# Fitting a nanobody to a HicB-like antitoxin domain

A surface that mixes nonpolar and charged groups poses a problem of placement: a binder must cover the hydrocarbon without stranding the polar atoms beside it. The target here, a HicB-like antitoxin domain-containing protein from Alphaproteobacteria, presents such a surface. Its strands carry valines and glycines close to acidic side chains, with helical and loop residues alongside. All structures and changes in binding described here come from computation, not experiment.

Target sequence: MKRRYPAIIDREGAVFGIHFPDFPGCVSVGSSVEEAIDNGAEALSGHIALMTADRDPLPAATPLERIERDPEIDIVLATLVEVVVPGPVKRINVTLDESLIEEIDAVAKNRSGFLANAARAALGRHRKEA

Starting nanobody sequence: QVQLQESGGGLVQPGGSLRLSCAASGRISSNYAVSWFRQAPGKEREFVATANFGTGNTFYADSVQGRFTVSRDNAKNTVYLQMNSLKPEDTAVYYCAIYSQPSPFSARRYWGQGTQVTVSS

This is the structural model for those sequences.
Amino acid sequence: MKRRYPAIIDREGAVFGIHFPDFPGCVSVGSSVEEAIDNGAEALSGHIALMTADRDPLPAATPLERIERDPEIDIVLATLVEVVVPGPVKRINVTLDESLIEEIDAVAKNRSGFLANAARAALGRHRKEA
Amino acid sequence: QVQLQESGGGLVQPGGSLRLSCAASGRISSNYAVSWFRQAPGKEREFVATANFGTGNTFYADSVQGRFTVSRDNAKNTVYLQMNSLKPEDTAVYYCAIYSQPSPFSARRYWGQGTQVTVSS
């Protein structure tokens, strides 16, 4: 699954920093904007992998237009950085018609997997109809 | 507040090695990046290497890739830059910096005083 998070690139002389408002402490640096972004994207991927391993929920992305400026930071660029997010699984309880459950079990070895695929398909159809 | 002190610079012949240290006083959060930058006379400060100790990720400038290594010793609150196969073009004042993001919309960079590295035959 792909998500986009805002990143802020700042400058001090020939030094560029990158940080992510939604991920305090996820930072990197470079000697150019491109280098800072490349290093920042790798840092974000590692940060998310550690959060996922710890079963920490990922934050919602802050919209770029809501990024508050710190007047002490010489901001060069605010942009979106795309990252592949591993889908964490959560145990949930659902109530379904008993005959529907039996139909699912008759064709699927993994009840949860069947339901997840069905939900993805339904969400895909919903986005197209909207 | 974090204060940084670099050490370990000096004069070395080409092909030699040095290990720089960056000692921090004060409290360092678990999610931070430590970066090394250098500045030769008449040039702008340039990126050398960074390590994100929360994630284990490291990044190196192309000019030092394979020759320099960043590491840390949490017991001593110290970060190291191991410099091998040194060249005259590595001659510079080396700075360590901590770049931290204490709030969602704010980041700060703290610099040390620098340590001189001279590579000369």
């Amino acid at each position: 699954m792909k998500r986009r998070y805002p990143a802020i690139i700042d400058r001090e002389g020939a030094v560029f920093g990158i940080h992510f408002p939604d991920f305090p402490g996820c930072v990197s640096v470079g000697s150019s904007v491109e280098e800072a972004i490349d290093n920042g994207a790798e840092a974000l991927s590692g940060h998310i992998a550690l959060m996922t391993a710890d079963r920490d929920p990922l934050p919602a992305a802050t919209p770029l237009e809501r990024i508050e400026r710190d007047p002490e930071i010489d901001i060069v660029l605010a942009t979106l950085v795309e990252v592949v997010v591993p889908g964490p699984v959560k145990r949930i309880n659902v109530t379904l018609d008993e005959s529907l459950i039996e139909e699912i079990d008759a064709v699927a070895k993994n009840r949860s997997g069947f339901l997840a695929n069905a939900a993805r398909a339904a969400l895909g159809r919903h986005r197209k109809e909207a | 507040q974090v204060q940084l002190q670099e050490s370990g610079g000096g004069l070395v012949q080409p092909g030699g090695s040095l290990r720089l240290s960056c000692a921090a006083s004060g409290r360092i959060s678990s999610n931070y990046a430590v970066s090394w930058f250098r500045q030769a006379p008449g040039k702008e400060r340039e990126f050398v290497a960074t390590a994100n100790f929360g994630t284990g990720n490291t990044f190196y400038a192309d000019s030092v890739q394979g020759r320099f290594t960043v590491s840390r010793d949490n017991a001593k609150n110290t970060v190291y830059l191991q410099m091998n196969s040194l060249k005259p073009e590595d001659t510079a004042v080396y700075y360590c910096a901590i770049y931290s993001q204490p709030s969602p919309f704010s980041a700060r960079r703290y610099w040390g005083q620098g340590t001189q590295v001279t590579v000369s035959s």

Residues are numbered sequentially along each chain, not by an antibody scheme. The nanobody meets the target with its three variable loops, CDR1 to CDR3, and part of its framework. Every substitution is in the nanobody, and each mutant is compared with the parent, the best design up to that point.

## 1. Q101R

Q101R, in CDR3, is predicted to be very harmful. The parent's glutamine lies against target H19, P24 and V27 and hydrogen-bonds to the backbone of target F20 and G25. The mutant cannot be placed reliably on the target, so the arginine's contacts are unknown. A longer, charged side chain probably cannot reproduce the amide's fit to those backbone groups.

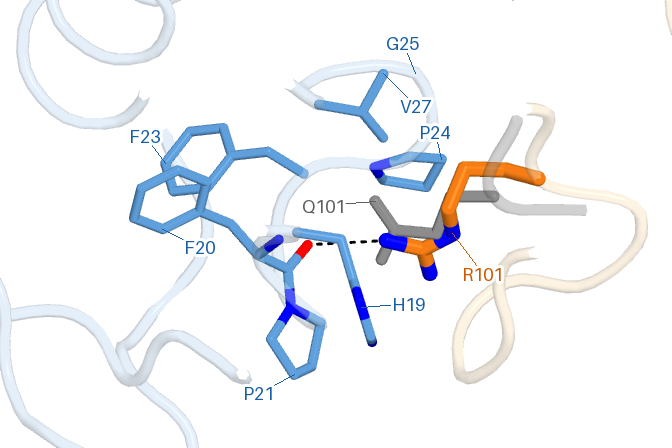
Q101R is shown near target H19, F20, G25 and V27, with the old side chain in gray, the new one in orange and target residues in blue. Here and below, any dashes link polar atoms that lie close in one sampled model; the description keeps to bonds found in a majority of the models.

## 2. P104L and S106D

Together, the CDR3 substitutions P104L and S106D are expected to reduce affinity. In the parent, P104 rests on target P21, and S106 hydrogen-bonds to target D70. No trustworthy arrangement emerges for the mutant. Losing proline may loosen the loop, and the new aspartate may repel the target's, but the two effects cannot be separated.

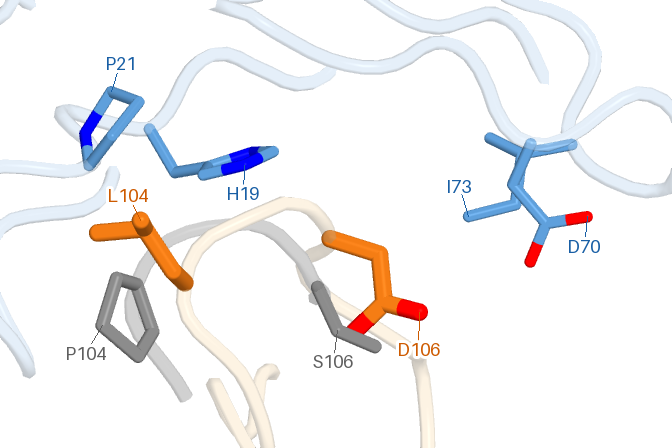
P104L and S106D are shown with target H19, P21, D70 and I73.

## 3. P104F

With P104F alone, the modelled interaction gets weaker. The binding geometry is uncertain, so nothing shows whether phenylalanine replaces the proline's contact with target P21. Both larger hydrophobic residues tried here appear in poorer mutants, suggesting that proline's compact shape or its restraint of the backbone is useful.

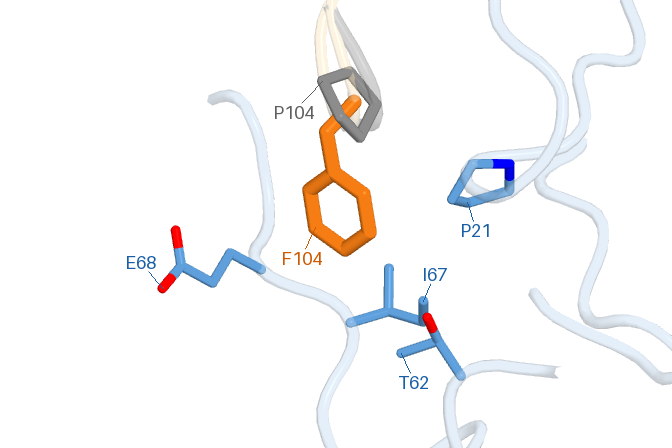
P104F is shown with target P21, T62, I67 and E68.

## 4. Y32M and F105L

Combining Y32M in CDR1 with F105L in CDR3 is predicted to be harmless, though no improvement. Position 32 stays peripheral: tyrosine grazes target G25, and methionine grazes target V27. The nanobody's F105 covers target P21, I67 and E68, whereas leucine reaches only E68, and the neighboring S106 loses its hydrogen bond to target D70. The contacts do not explain why these losses cost so little. The parent is retained.

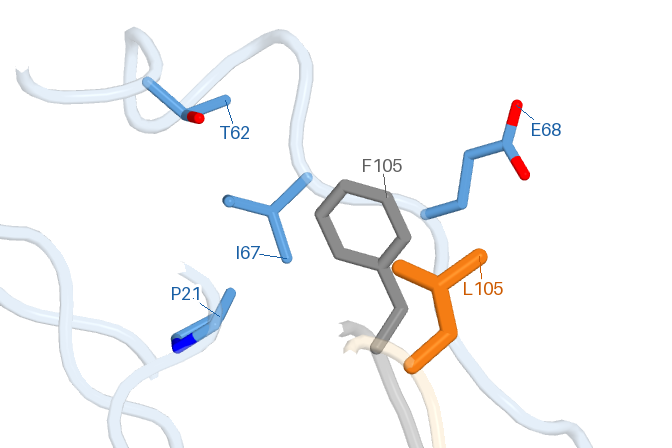
F105L is shown with target P21, T62, I67 and E68.

## 5. S106N

S106N is predicted to destabilize the complex severely. The parent's serine hydrogen-bonds to target D70, while the mutant has no dependable model from which to read contacts. Asparagine can also donate hydrogen bonds, so the difficulty may lie in its longer reach or its effect on loop shape.

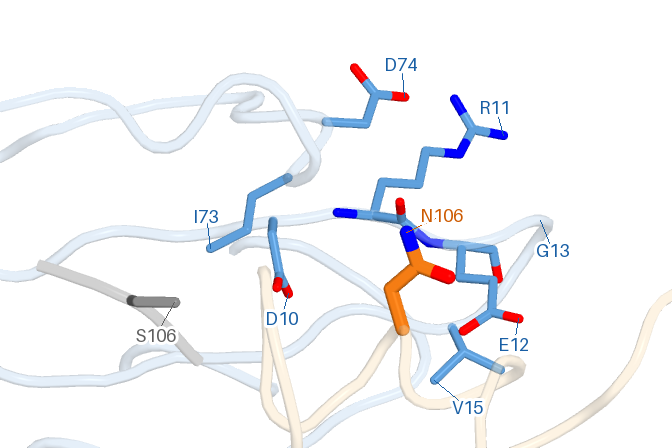
S106N, laid onto the parent's pose, is shown with target D10, E12, V15 and I73.

## 6. R108E

The CDR3 substitution R108E is expected to reduce affinity. The parent's arginine forms salt bridges with target D70 and E72. The mutant's position on the target is unresolved, but reversing the charge would plausibly turn attraction to this acidic patch into repulsion. The starting design remains the parent.

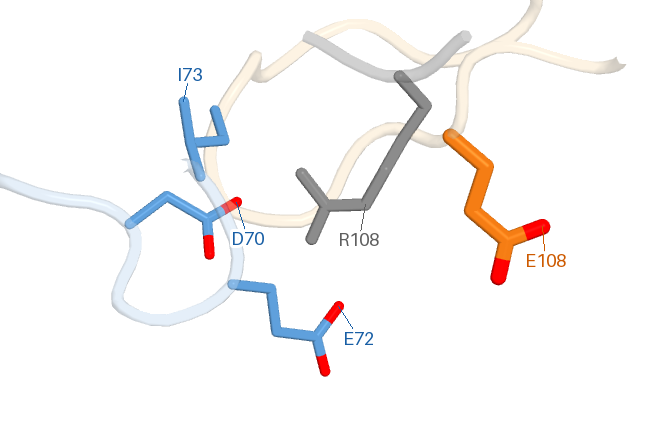
R108E, laid onto the parent's pose, is shown with target D70, E72 and I73.

## 7. F105Y and R109F

With F105Y and R109F, both in CDR3, the modelled interaction gets much stronger. Tyrosine keeps the phenylalanine's contacts with target P21, I67 and E68. At position 109, arginine forms salt bridges with target D10 and E12 and touches target V15. Phenylalanine gives up those bridges and spreads across target E12, V15, F16, G17 and V29.

Exposed salt bridges often contribute little because water competes for both charges, whereas covering nonpolar surface releases ordered water. That makes R109F an appealing explanation, but neither substitution is tested alone. Both enter the new parent.

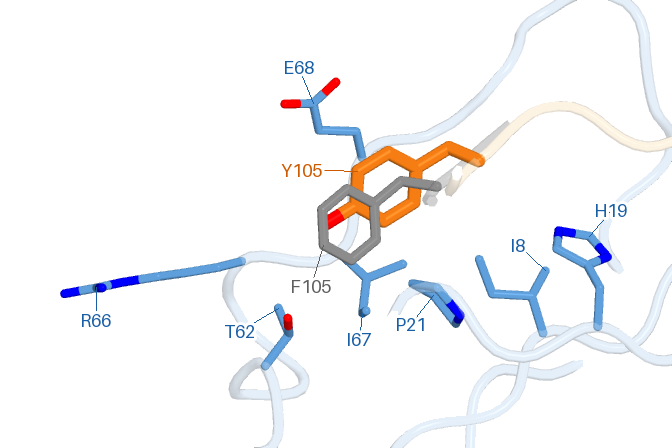
F105Y is shown with target I8, H19, P21, I67 and E68.

## 8. V34M and Y99L

The pairing of V34M in CDR1 and Y99L in CDR3 is predicted to be harmful. Neither residue at position 34 touches the target consistently. The parent's Y99 hydrogen-bonds to target D10 and H19 and lies against D10, G17, I18, V27 and V29 on the target's strands. Leucine keeps only the contacts with target G17, V27 and V29. The missing ring and hydroxyl offer a likely explanation, although methionine could also disturb the nanobody indirectly.

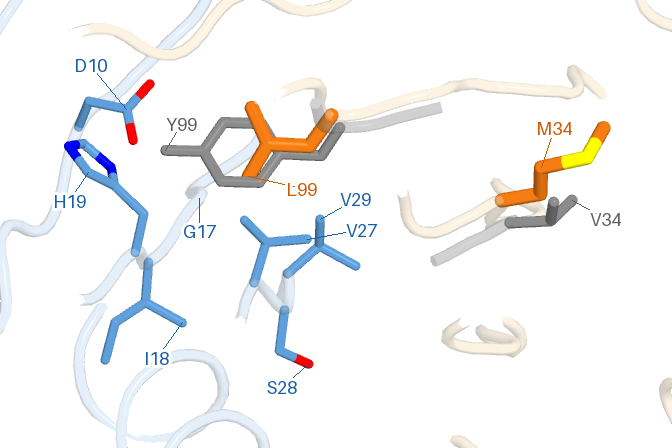
Y99L and V34M are shown with target D10, G17, H19, V27 and V29.

## 9. N57Q

N57Q, in CDR2, is expected to enhance affinity. Asparagine only brushes the target's helical residues E42, A43 and G46, whereas glutamine hydrogen-bonds to the backbone of target E42. One extra methylene apparently brings the same amide group within reach of a partner. Q57 is carried forward.

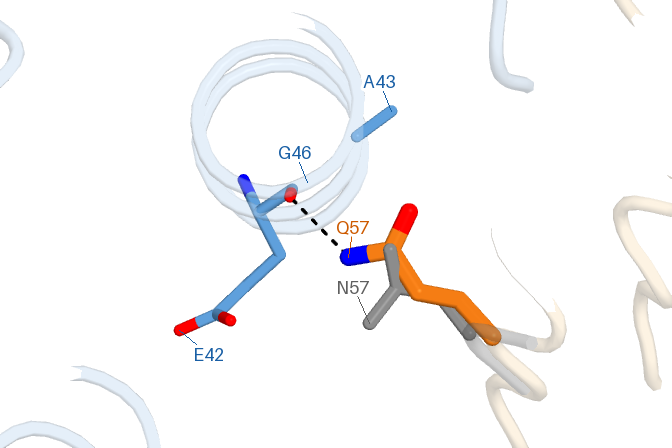
N57Q is shown with target E42, A43 and G46.

## 10. F109I

F109I is predicted to destabilize the complex greatly. Isoleucine still touches target E12 and V15, but it loses the phenylalanine's contacts with target F16, G17 and V29. The nanobody's framework residue W111 also loses its hydrogen bond to target E12. Hydrophobicity alone seems insufficient: a flat ring can span this stretch of sheet, while a shorter, branched side chain leaves much of it uncovered.

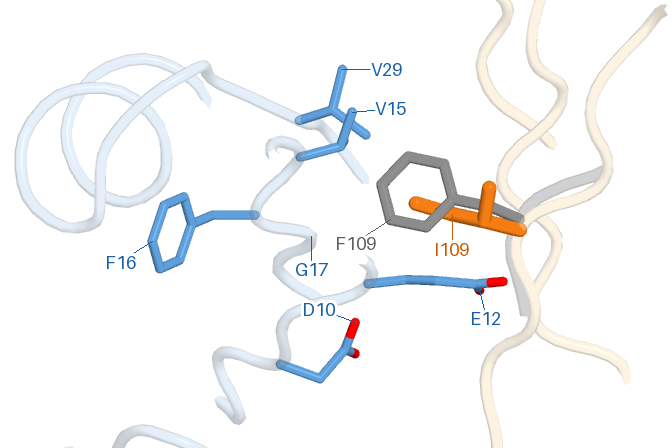
F109I is shown with target E12, V15, F16, G17 and V29.

## 11. Q57E and Y99I

When Q57E is combined with Y99I, the modelled interaction gets far weaker. Glutamate gives up the backbone hydrogen bond to target E42 and puts a negative charge near that acidic residue. Isoleucine loses both of the tyrosine's hydrogen bonds and touches only target V27 and V29. Elsewhere, nanobody Y105 gains contact with target I8, while nanobody N31 and F47 lose target G25 and G30, respectively. Either substitution could account for the decline.

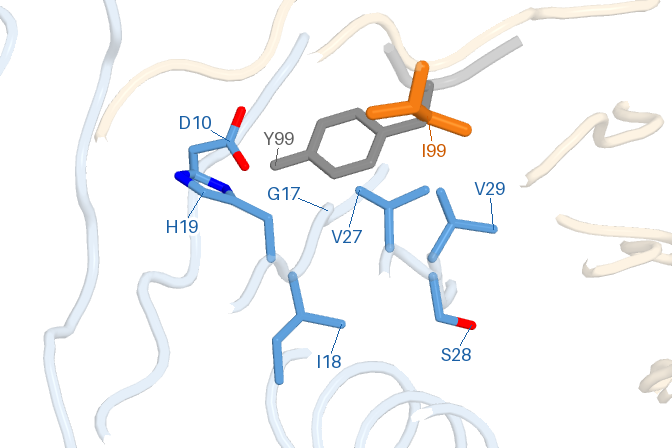
Y99I is shown with target D10, G17, H19, V27 and V29.

## 12. Q101H

Q101H is predicted to be harmful. Histidine preserves the glutamine's contacts with target H19 and V27 and its hydrogen bond to the backbone of target G25, but the bond to target F20 disappears. Taken with the arginine result, this suggests that the site suits a flexible, neutral amide able to engage two backbone groups at once.

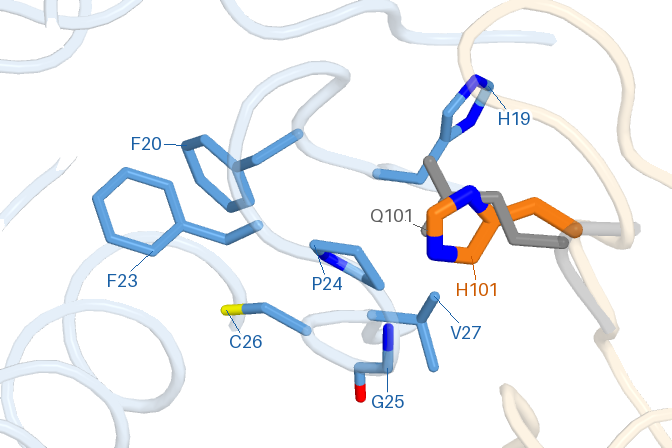
Q101H is shown with target H19, F20, G25 and V27.

## 13. Y99H and S106T

Y99H and S106T together are expected to reduce affinity sharply. Histidine retains the hydrogen bond to target D10 and the contacts with target G17, I18 and V29, and it adds a bond to the backbone of target S28. It loses the tyrosine's bond to target H19 and its packing against target D10 and V27. Threonine keeps the serine's hydrogen bond to target D70 and also presses against that residue.

Elsewhere, nanobody N31 loses contact with target G25, and nanobody R108 loses its salt bridge to target D70. The direct losses point toward position 99, but threonine may share responsibility.

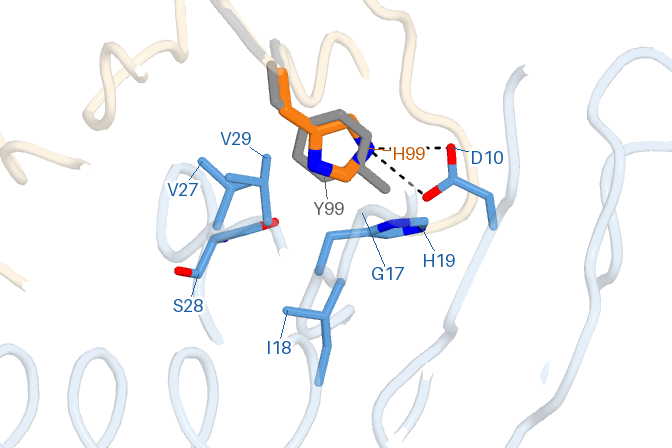
Y99H is shown with target D10, H19, V27, S28 and V29.

## 14. Y99I

On its own, Y99I is predicted to be very harmful. Isoleucine again touches only target V27 and V29, abandoning target D10, G17, I18 and H19. Although nanobody Y105 gains contact with target I8, nanobody Q101 loses its bond to the backbone of target F20, and nanobody F109 loses contact with target F16.

This substitution is therefore enough to cause a large predicted loss, leaving the cost of Q57E undetermined. Leucine, isoleucine and histidine each reproduce only part of tyrosine's interactions, suggesting that position 99 needs both the broad ring and the hydroxyl at its tip.

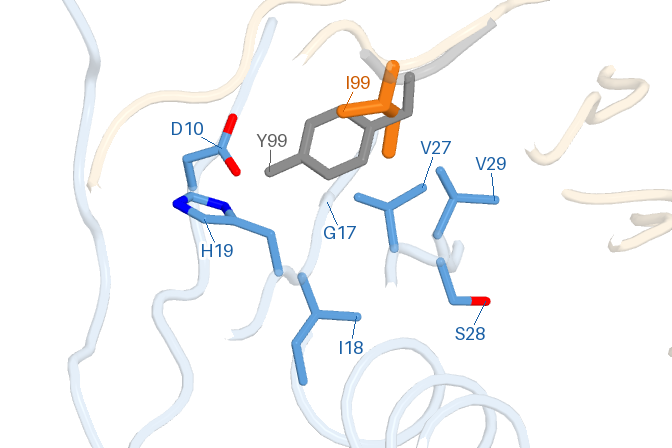
Y99I is shown with target D10, G17, I18, H19, V27 and V29.

## 15. G54I

G54I, in CDR2, is predicted to stabilize the complex. Glycine makes only glancing contact with target L50, whereas isoleucine settles against target G25 and H47, between a loop and a helix. Nanobody N52 and Y99 gain hydrogen bonds to the backbone of target G25 and I18, respectively, and nanobody N31 reaches target P24. In exchange, nanobody T55 loses target G46 and L50, and nanobody F59 loses target N39. The side chain appears to fill a gap and shift the surrounding fit favorably. I54 joins the parent.

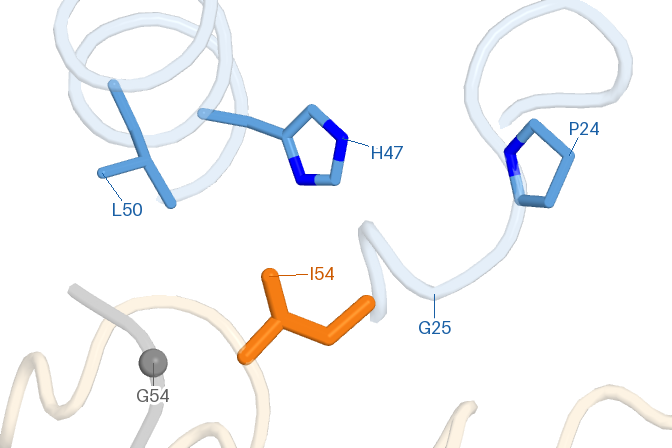
G54I is shown with target P24, G25, H47 and L50.

## 16. A33I

With A33I, in CDR1, the modelled interaction gets weaker. Alanine scarcely reaches target V27, and isoleucine lies against both V27 and S28 of the target. However, nanobody N52 loses its hydrogen bonds to the backbone of target G25 and V27, and nanobody T50 loses contact with target V29. The added bulk probably wedges neighboring residues away from the strand, so the parent keeps its alanine.

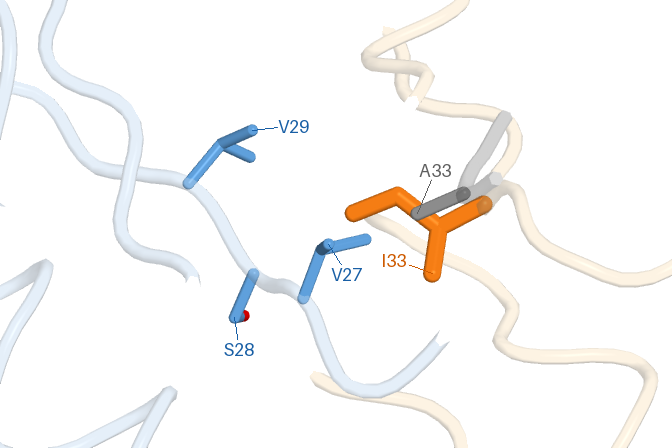
A33I is shown with target V27, S28 and V29.

## The resulting design

The best design carries G54I, N57Q, F105Y and R109F. Its interface is modelled with confidence, and its predicted binding is far stronger than that of the starting nanobody.

Final sequence: QVQLQESGGGLVQPGGSLRLSCAASGRISSNYAVSWFRQAPGKEREFVATANFITGQTFYADSVQGRFTVSRDNAKNTVYLQMNSLKPEDTAVYYCAIYSQPSPYSARFYWGQGTQVTVSS

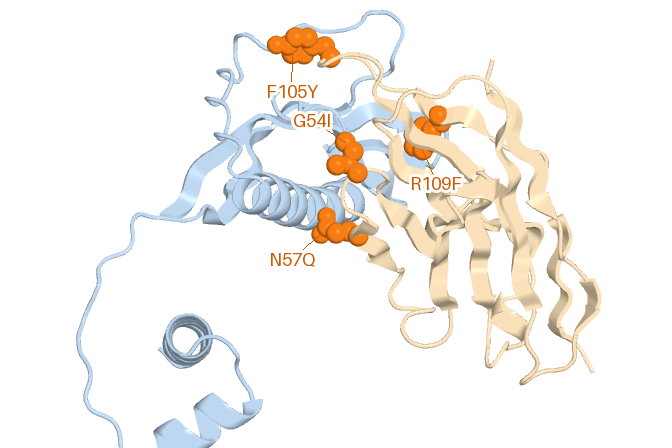
The whole final complex is shown with the target in pale blue, the nanobody in pale orange and the side chains of G54I, N57Q, F105Y and R109F as orange spheres.

## What this target asks of a binder

The predictions favor aromatic rings over the target's strands. Nanobody Y99 combines broad packing with hydrogen bonds to target D10 and H19, while nanobody F109 covers the surface around target V15, G17 and V29. Framework residues F37, F47 and W111 extend this coverage.

Around that center, the predictions favor neutral amides of the right length: nanobody Q101 for the backbone of target F20 and G25, and Q57 for the backbone of target E42. An isoleucine at nanobody position 54 suits the space beside target G25 and H47, while a small residue at 33 appears to leave room for nanobody N52 to reach the target backbone. Proline at 104 and serine at 106 are worth retaining. Evidence for the ring at 105 is weaker, since a mutant with leucine there fares about as well as its parent.

The predictions disfavor smaller side chains at nanobody positions 99 and 109, arginine or histidine at 101, and added bulk at 33 or 104. They also disfavor negative charge facing the target's acidic residues, with the clearest evidence at position 108.